Mutating a minibinder against a VapC family toxin

The target is a VapC family toxin from a type II toxin-antitoxin system of Nitrososphaerales, and the sequence here may be one domain of the protein. The site is a surface of helices and loops that mixes nonpolar and charged side chains. Every structure and every effect on binding described here is inferred by computation, and none is observed experimentally.

Target sequence: MEMTSVADTRLLLTLQFPPDDVVKRNIQTFIQKEMADGIILPSIVLSEFLKIAGSRIGVQAVTRTINVLKERGMKVRSIDEVLALEAGKLLIQHTYVPFADALIASFVSTKAAEYVLSDDPHFKILGIKIRWI

Starting binder, a helical design of 82 residues: MREKLKEFFVDILGFDAEGVEKSLDNEEKFPPSMRDLYRAIRRGDREELRRAAEKFLEEAGGSASMRKKLRNELERFIEENL

Modelled complex:
Amino acid sequence: MEMTSVADTRLLLTLQFPPDDVVKRNIQTFIQKEMADGIILPSIVLSEFLKIAGSRIGVQAVTRTINVLKERGMKVRSIDEVLALEAGKLLIQHTYVPFADALIASFVSTKAAEYVLSDDPHFKILGIKIRWI
Amino acid sequence: MREKLKEFFVDILGFDAEGVEKSLDNEEKFPPSMRDLYRAIRRGDREELRRAAEKFLEEAGGSASMRKKLRNELERFIEENL
Repeated sequence: MEMTSVADTRLLLTLQFPPDDVVKRNIQTFIQKEMADGIILPSIVLSEFLKIAGSRIGVQAVTRTINVLKERGMKVRSIDEVLALEAGKLLIQHTYVPFADALIASFVSTKAAEYVLSDDPHFKILGIKIRWI
Repeated sequence: MREKLKEFFVDILGFDAEGVEKSLDNEEKFPPSMRDLYRAIRRGDREELRRAAEKFLEEAGGSASMRKKLRNELERFIEENL
């Protein structure tokens, strides 16, 4: 858990819809490397990924992708009371940050994970460490 | 002017619409890098906005891909609004 990362929705979207072959290879290599230390897949990320990707490729295709990622070792985690309250505290200080990003960030601020796998500036605004391809 | 600021922070940078709306009347609520963006847009200064955007992404850890996306959206925003 101390070396564990937590996935942002952007990670899954970039894996599913890479803009070019360079990013496609880099995101696959990046995920393989990060899997060695464990990747938390927050339940809110499943909802966001399904909403965005499902409208393009259908719910069944997205569900298959999620199942493959779980079989490869991503661990789905629910948002419990501790994580929810921490996300609320982050939002008091950073009201302009989206709620989902605060929920994802709470895994790092509660030390369930060390960094978020994302390139989204929202996490650095929250004072959260990020890694990206 | 308010709608331009919302377009930039909400539609382009992806911040929360309600939270941005509450913050637009008090720029002190934004961290320094976001305040620089706010001021550049209000002044209508294209080069100031470009510089502030690069600084924002550098401090926020933006990727090459995110920077390319932002630069494209920034140029469209400038052409349409400034």

At the outset, binder Phe15, Asp16, Phe30, Pro31 and Met34 gather around target Tyr96. Binder Phe56 and Ala60 lie against target Pro121, while binder Ser63 and Met66 meet target Asp119. Each step mutates the best binder so far, called the incumbent, and is compared with it.

1. Binder Ser65, in helix 5, only grazes target Arg10. What does Ser65Tyr do? Result: The variant ranks about level with the starting design, which remains the incumbent. Tyr65 rests against target Pro19, while binder Met66 loses its contact with target Arg10. The gain and the loss may cancel.

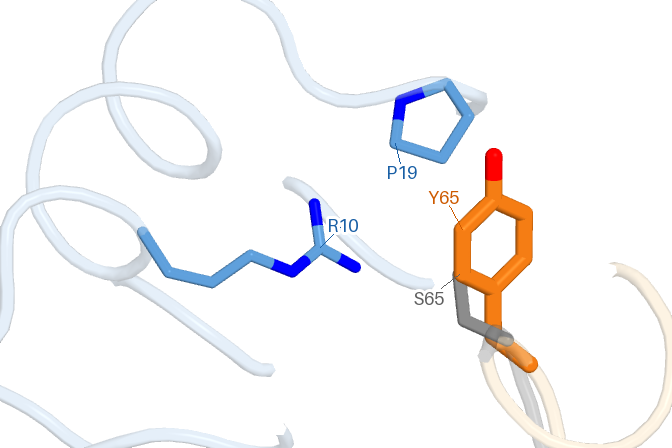
Ser65Tyr near target Arg10 and Pro19, with the old side chain gray, the new one orange and target residues blue, as in all the close-ups. The close-ups each come from a single predicted structure, whose polar contacts are dashed; the text follows the consensus of the predictions, so the two can differ.

2. Binder Gly19, in helix 2, brushes target Thr95 and Tyr96, and binder Ala60, in helix 4, sits on target Pro121. How do Gly19Gln and Ala60Phe fare together? Result: Predicted affinity rises, and the double mutant becomes the incumbent. Gln19 lies against target Thr95 and Tyr96, Phe60 covers target Pro121, Lys124 and Ile125, and binder Met66 now reaches Pro121 too. Both larger side chains plausibly bury more surface, but neither can be credited separately.

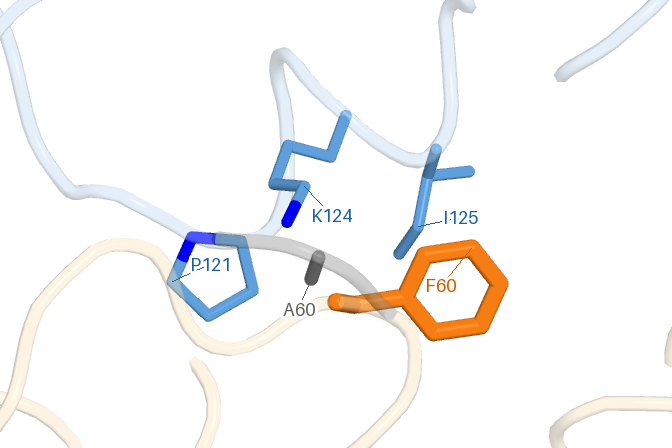
Ala60Phe with target Pro121, Lys124 and Ile125.

3. Binder Gly62, in the loop after helix 4, forms a backbone-to-backbone hydrogen bond with target Asp119. What follows from Gly62Ile? Result: The design ranks lower. Ile62 touches target Lys124 and Ile130, but the hydrogen bond disappears, and binder Phe56 and Phe60 both leave target Pro121. Glycine may allow a loop shape that branched isoleucine cannot easily adopt.

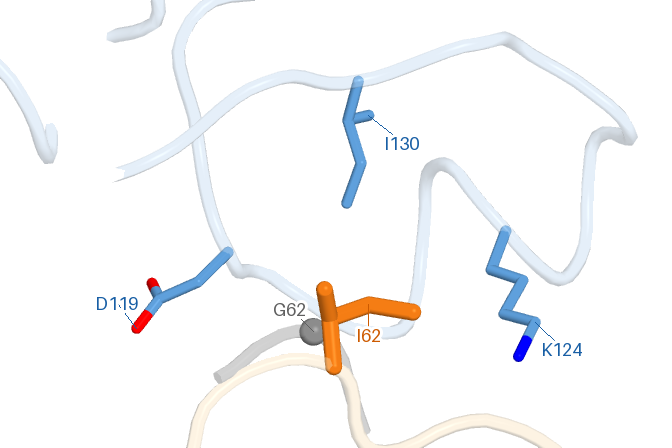
Gly62Ile with target Asp119, Lys124 and Ile130.

4. Binder Phe15, in the loop after helix 1, nestles against target Tyr96, His122 and Ile125. What is the effect of adding a hydroxyl through Phe15Tyr? Result: Predicted affinity falls sharply, and the complex can no longer be modelled with confidence. The ring probably occupies a snug, mostly nonpolar space, where a hydroxyl would lack room or a hydrogen-bonding partner.

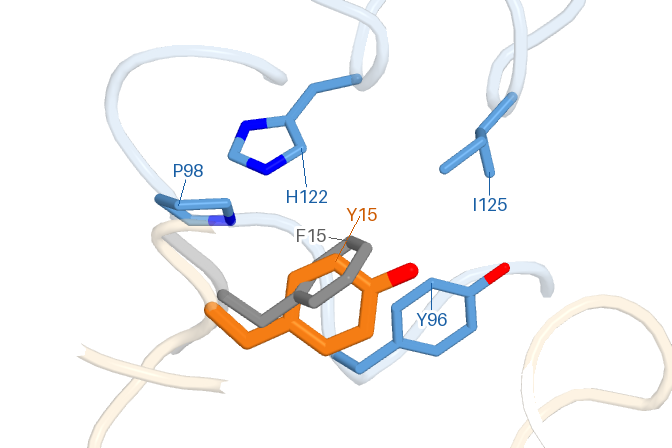
Phe15Tyr overlaid on the incumbent's pose, with target Tyr96, Pro98, His122 and Ile125.

5. In the incumbent, binder Gly62 still bonds to the backbone of target Asp119. How does Gly62Lys compare? Result: It ranks far lower, with no reliable placement on the target. As with isoleucine, the loop may suffer from losing its glycine, and a positive charge near target Lys124 could add repulsion.

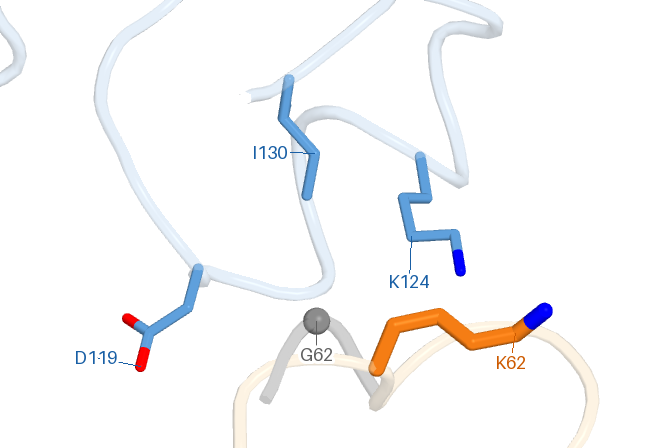
Gly62Lys overlaid on the incumbent's pose, with target Asp119, Lys124 and Ile130.

6. Binder Gln19 lies against target Thr95 and Tyr96. What happens with Gln19Arg? Result: Predicted affinity falls. Arg19 touches the same target residues, while binder Met66, across the interface, loses target Pro121. A neutral amide may suit this uncharged patch better than a long cation does, although the local contacts reveal no clear cause.

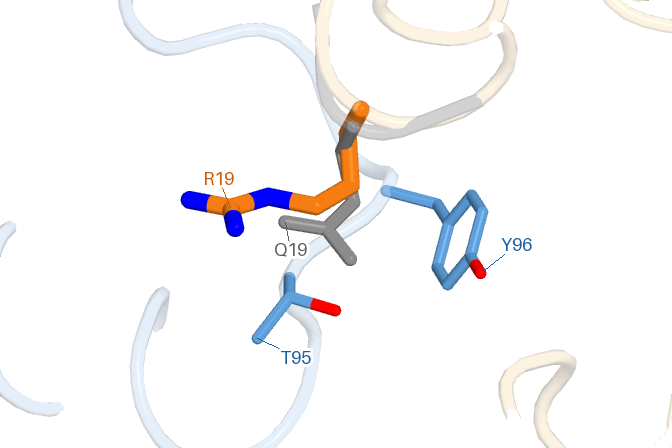
Gln19Arg with target Thr95 and Tyr96.

7. Binder Leu13, in helix 1, hydrogen-bonds through its backbone to target His122. Does Leu13Val change the ranking? Result: The variant ranks lower. That bond survives, and the backbone of binder Gly61 gains one to target Lys124, but binder Met34 loses target Tyr96. Valine is shorter and less suited to helices, so it may unsettle the binder's own packing.

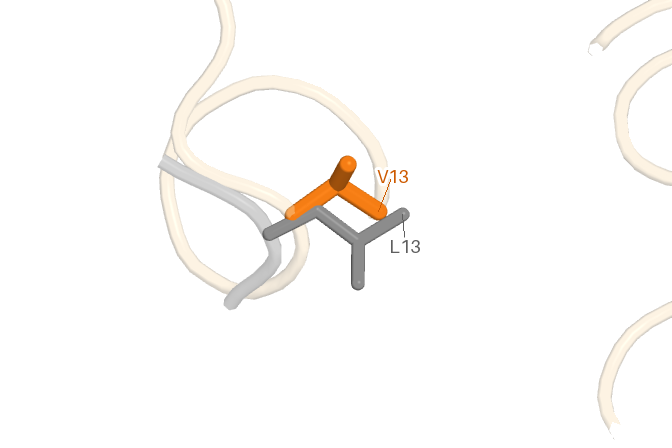
Leu13Val, with no target residue close enough to be drawn.

8. In the present incumbent, binder Ser65 has no consistent contact with the target. What does Ser65Tyr do here? Result: Predicted affinity rises, and this variant takes over as the incumbent. Tyr65 meets target Val23, and the backbone of binder Gly61 hydrogen-bonds to target Lys124. The same mutation is neutral in step 1, so Gln19 and Phe60 may shift the pose enough to offer the ring a more useful nonpolar partner.

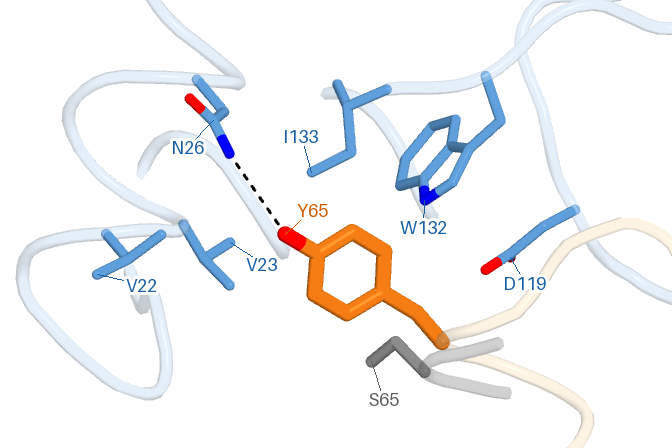
Ser65Tyr with target Val22, Val23, Asn26, Asp119, Trp132 and Ile133.

9. Binder Ala53, in helix 4, makes no lasting contact with the target. What comes of Ala53Leu? Result: The design ranks higher and is the new incumbent. Leu53 also stays clear of the target, so contacts do not explain the gain. It may improve packing within the binder and steady the helix that presents Phe56 and Phe60.

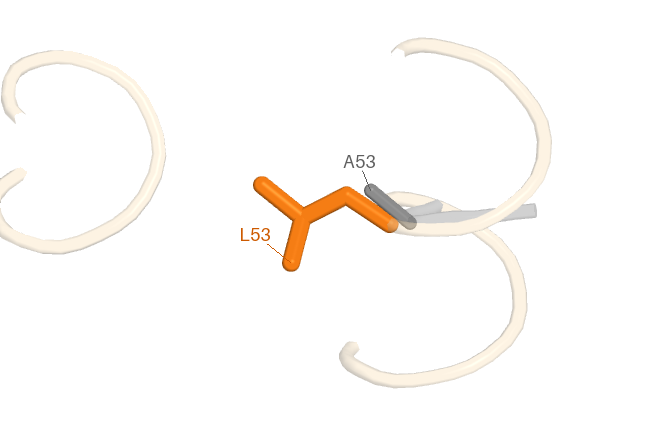
Ala53Leu, with no target residue near enough to show.

10. Binder Phe60 covers target Pro121, Lys124 and Ile125. How does Phe60Tyr fare? Result: Predicted affinity is essentially unchanged, and Phe60 stays. Tyr60 covers the same residues. Its hydroxyl can probably point toward water, an option that binder position 15 seems to lack.

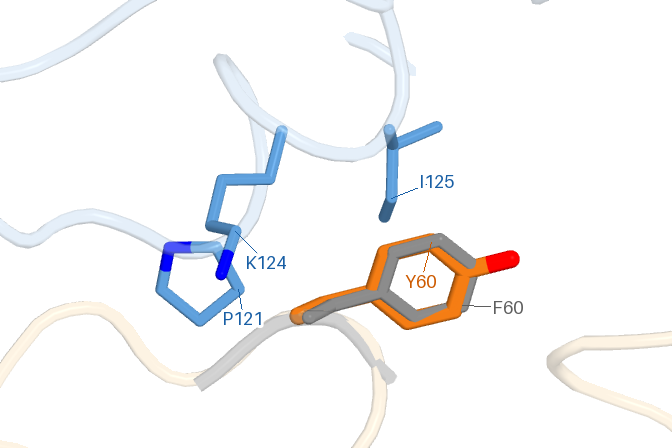
Phe60Tyr with target Pro121, Lys124 and Ile125.

11. Binder Asp11, in helix 1, has no regular partner on the target. What is the effect of removing its charge with Asp11Asn? Result: The two designs rank about equally, so the incumbent stands. Asn11 finds no partner either, which suggests that this charge matters little to the interface.

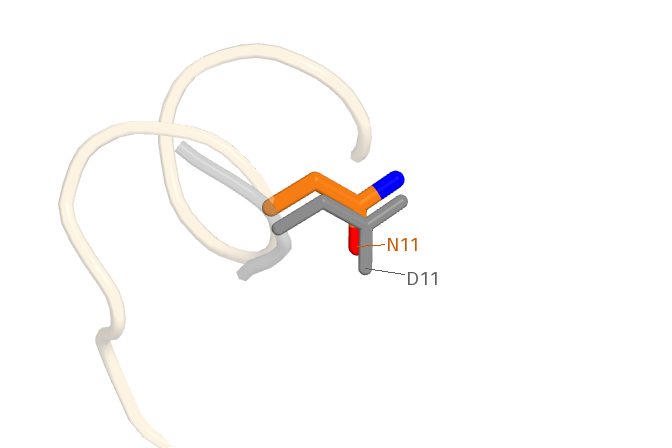
Asp11Asn, with no target residue within drawing range.

12. Binder Met66, in helix 5, rests against target Arg10, Asp119 and Pro121. What does Met66Tyr bring? Result: Predicted affinity falls. Tyr66 keeps these neighbours, but binder Ser63 no longer packs against target Asp119. The broad, rigid ring may crowd a spot to which flexible methionine can adapt.

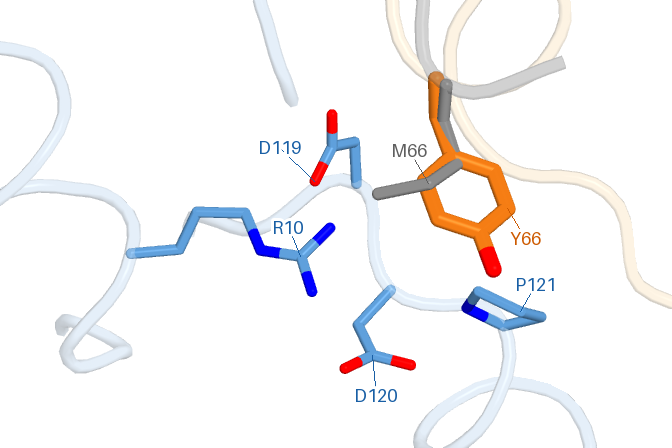
Met66Tyr with target Arg10, Asp119, Asp120 and Pro121.

13. Binder Gly62 now only skims target Asp119, Lys124 and Ile130, while binder Met66 touches target Arg10, Asp119 and Pro121. How do Gly62Gln and Met66Leu perform as a pair? Result: The double mutant ranks lower. Gln62 merely grazes target Lys124, Leu66 keeps Asp119 and Pro121 but not Arg10, and binder Gly61 loses its hydrogen bond to Lys124. Steps 3 and 5 make the loss of glycine a likely contributor, but the effects cannot be separated.

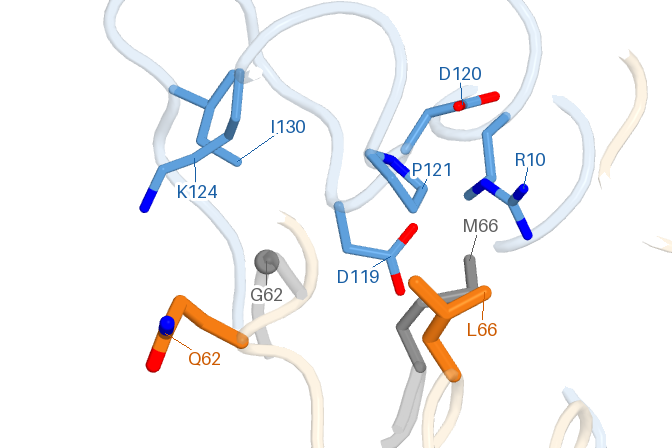
Met66Leu and Gly62Gln with target Arg10, Asp119, Asp120, Pro121, Lys124 and Ile130.

14. With binder Met66 still against target Arg10, Asp119 and Pro121, what does Met66Ile do? Result: Predicted affinity holds roughly steady, and methionine is retained. Ile66 touches only target Asp119, and the bond from binder Gly61 to target Lys124 is lost. These losses cost surprisingly little, so a nonpolar side chain of similar size may matter more than its exact partners.

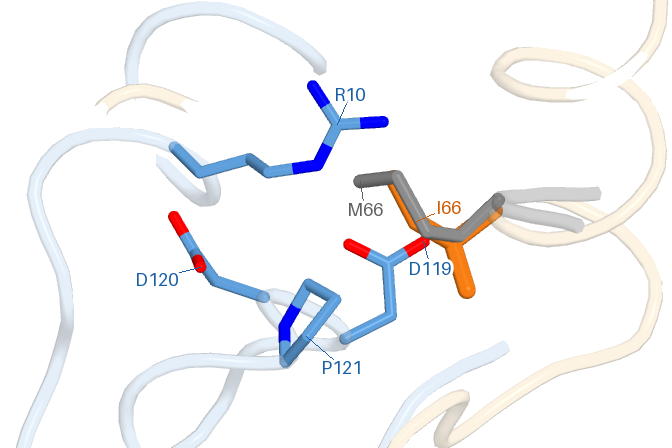
Met66Ile with target Arg10, Asp119, Asp120 and Pro121.

15. Binder Phe60 lies over target Pro121, Lys124 and Ile125, and binder Met66 contacts target Arg10, Asp119 and Pro121. What follows from Phe60Asp with Met66Leu? Result: The variant ranks far lower, and its bound arrangement is uncertain. Leu66 is compatible with a defined complex in step 13, so suspicion falls on Asp60, which puts a small charged group on a largely nonpolar patch. The aspartate is not tested alone, however.

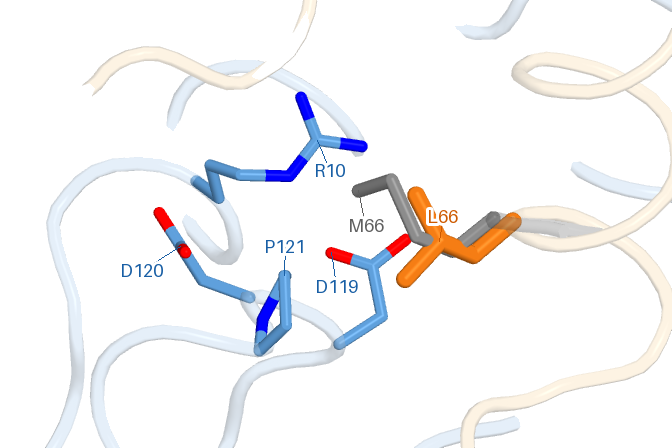
Met66Leu with target Arg10, Asp119, Asp120 and Pro121.

16. Binder loop residue Gly14 lightly touches target Pro98 and His122, and binder Pro31, in another loop, leans on target Tyr96. What happens with Gly14His and Pro31Trp? Result: Predicted affinity falls steeply, and no dependable pose emerges. Both mutations add bulk and replace residues with special backbone properties. Either could distort the loops around target Tyr96 and His122.

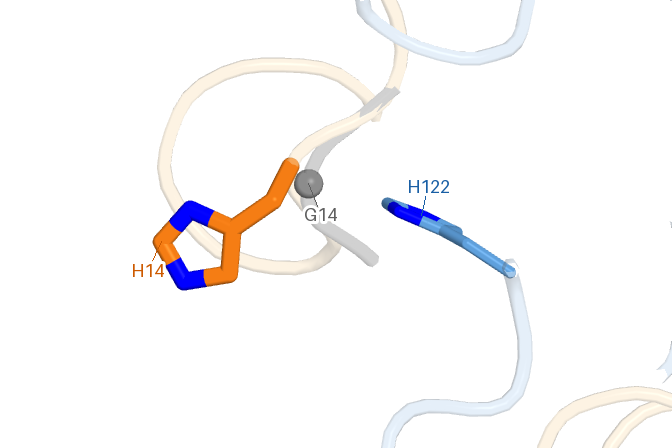
Gly14His overlaid on the incumbent's pose, with target His122.

17. Binder Met66 continues to meet target Arg10, Asp119 and Pro121. How does Met66Ser compare? Result: It ranks lower. Ser66 touches only target Asp119. Binder Tyr65 reaches target Trp132, binder Lys69 forms a salt bridge with Asp119, and binder Leu70 meets Pro121. However, binder Phe60 leaves Pro121, and binder Ser63 loses both its hydrogen bond and its packing with Asp119. Helix 5 seems to resettle around the small polar residue, at a net cost.

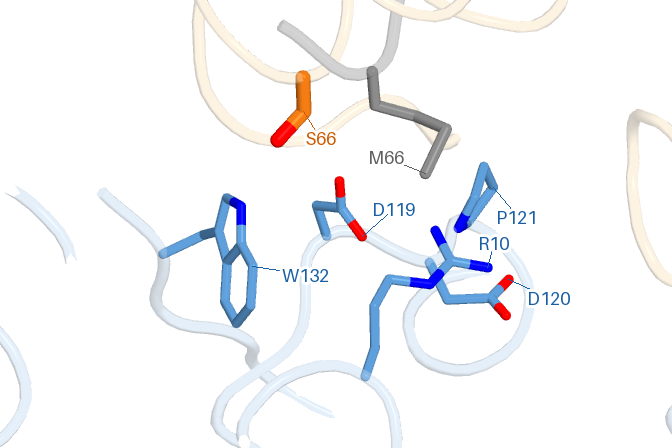
Met66Ser with target Arg10, Asp119, Asp120, Pro121 and Trp132.

18. Binder Ser23, in helix 2, has no persistent contact with the target. What is the effect of Ser23Leu? Result: Predicted affinity rises, making this design the incumbent. Leu23 settles against target Tyr96, and binder Gln19 gains a hydrogen bond to target Thr95. Leucine probably buries more of the aromatic ring and, being favorable in helices, may help position Gln19 one turn away.

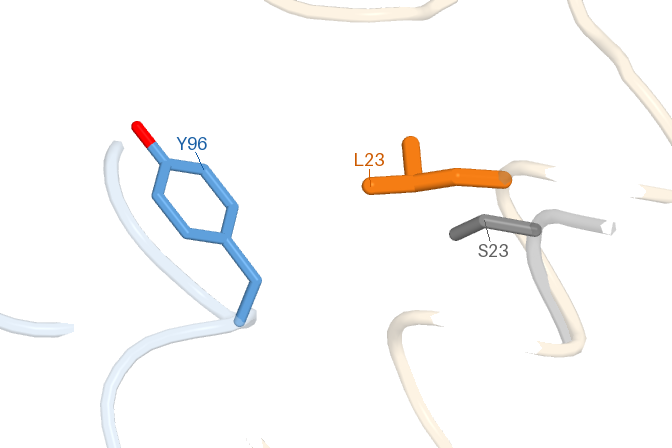
Ser23Leu with target Tyr96.

19. The backbone of binder loop residue Gly61 hydrogen-bonds to target Lys124. What does Gly61Gln do? Result: The design ranks far lower. Gln61 makes no sustained contact with the target, and binder Phe60 loses target Pro121. Step 14 loses the same hydrogen bond at little cost, so the likelier cause is a turn that needs glycine to place Phe60.

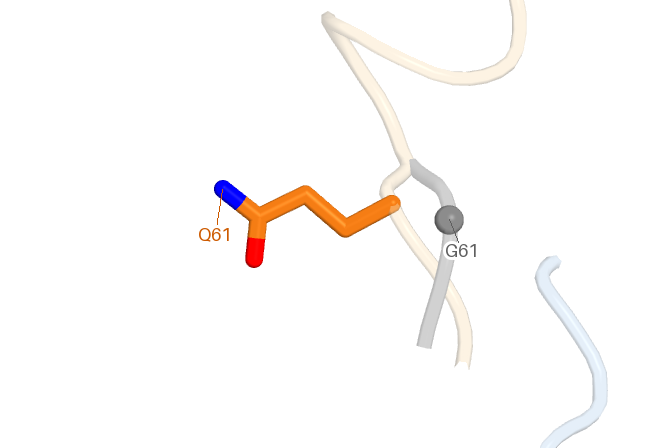
Gly61Gln, with no target residue close enough to appear.

The best design overall is the incumbent from step 18. It carries Gly19Gln, Ser23Leu, Ala53Leu, Ala60Phe and Ser65Tyr, ranks far higher than the start, and has a confidently predicted interface.

Final binder sequence: MREKLKEFFVDILGFDAEQVEKLLDNEEKFPPSMRDLYRAIRRGDREELRRALEKFLEEFGGSAYMRKKLRNELERFIEENL

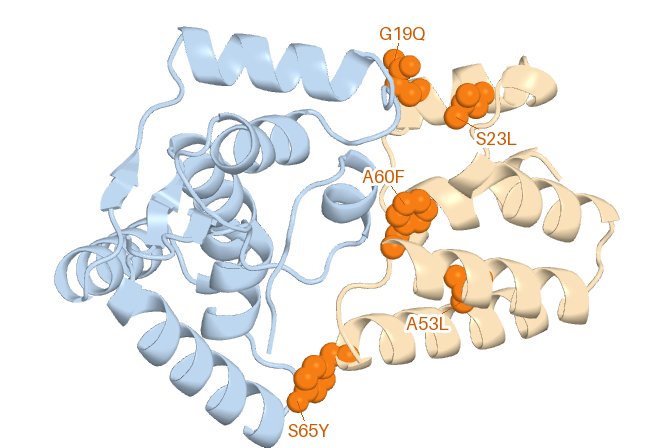
The whole final complex, with the target pale blue, the binder pale orange and side chains that differ from the start as orange spheres.

Against this target, the predictions favor nonpolar cover over two neighbouring patches. Target Tyr96 is surrounded by binder Phe15, Leu23, Pro31 and Met34, with binder Asp16 bonding to its backbone and neutral Gln19 bonding to target Thr95. Target Pro121 and Ile125 take aromatic rings from binder positions 56 and 60, with phenylalanine or tyrosine serving at 60. Beside them, binder Ser63 hydrogen-bonds to target Asp119, and position 66 does best with a medium-sized nonpolar residue such as methionine or isoleucine.

The predictions also favor residues that appear to support the binder's shape: leucine at 13 and 53, and glycine at 61 and 62. Binder Tyr65 helps in one background, although it has no steady target contact in the final model. Binder Lys69 ends up near the like charge of target Arg10, a possible weakness that remains untested.

The changes to avoid in the binder, as modelled, are a hydroxyl on Phe15, any of the tested replacements for Gly61 or Gly62, valine at 13, arginine at 19, and tyrosine or serine at 66. Aspartate at 60 and bulky rings at 14 and 31 also look unfavorable, though that evidence comes only from paired mutations.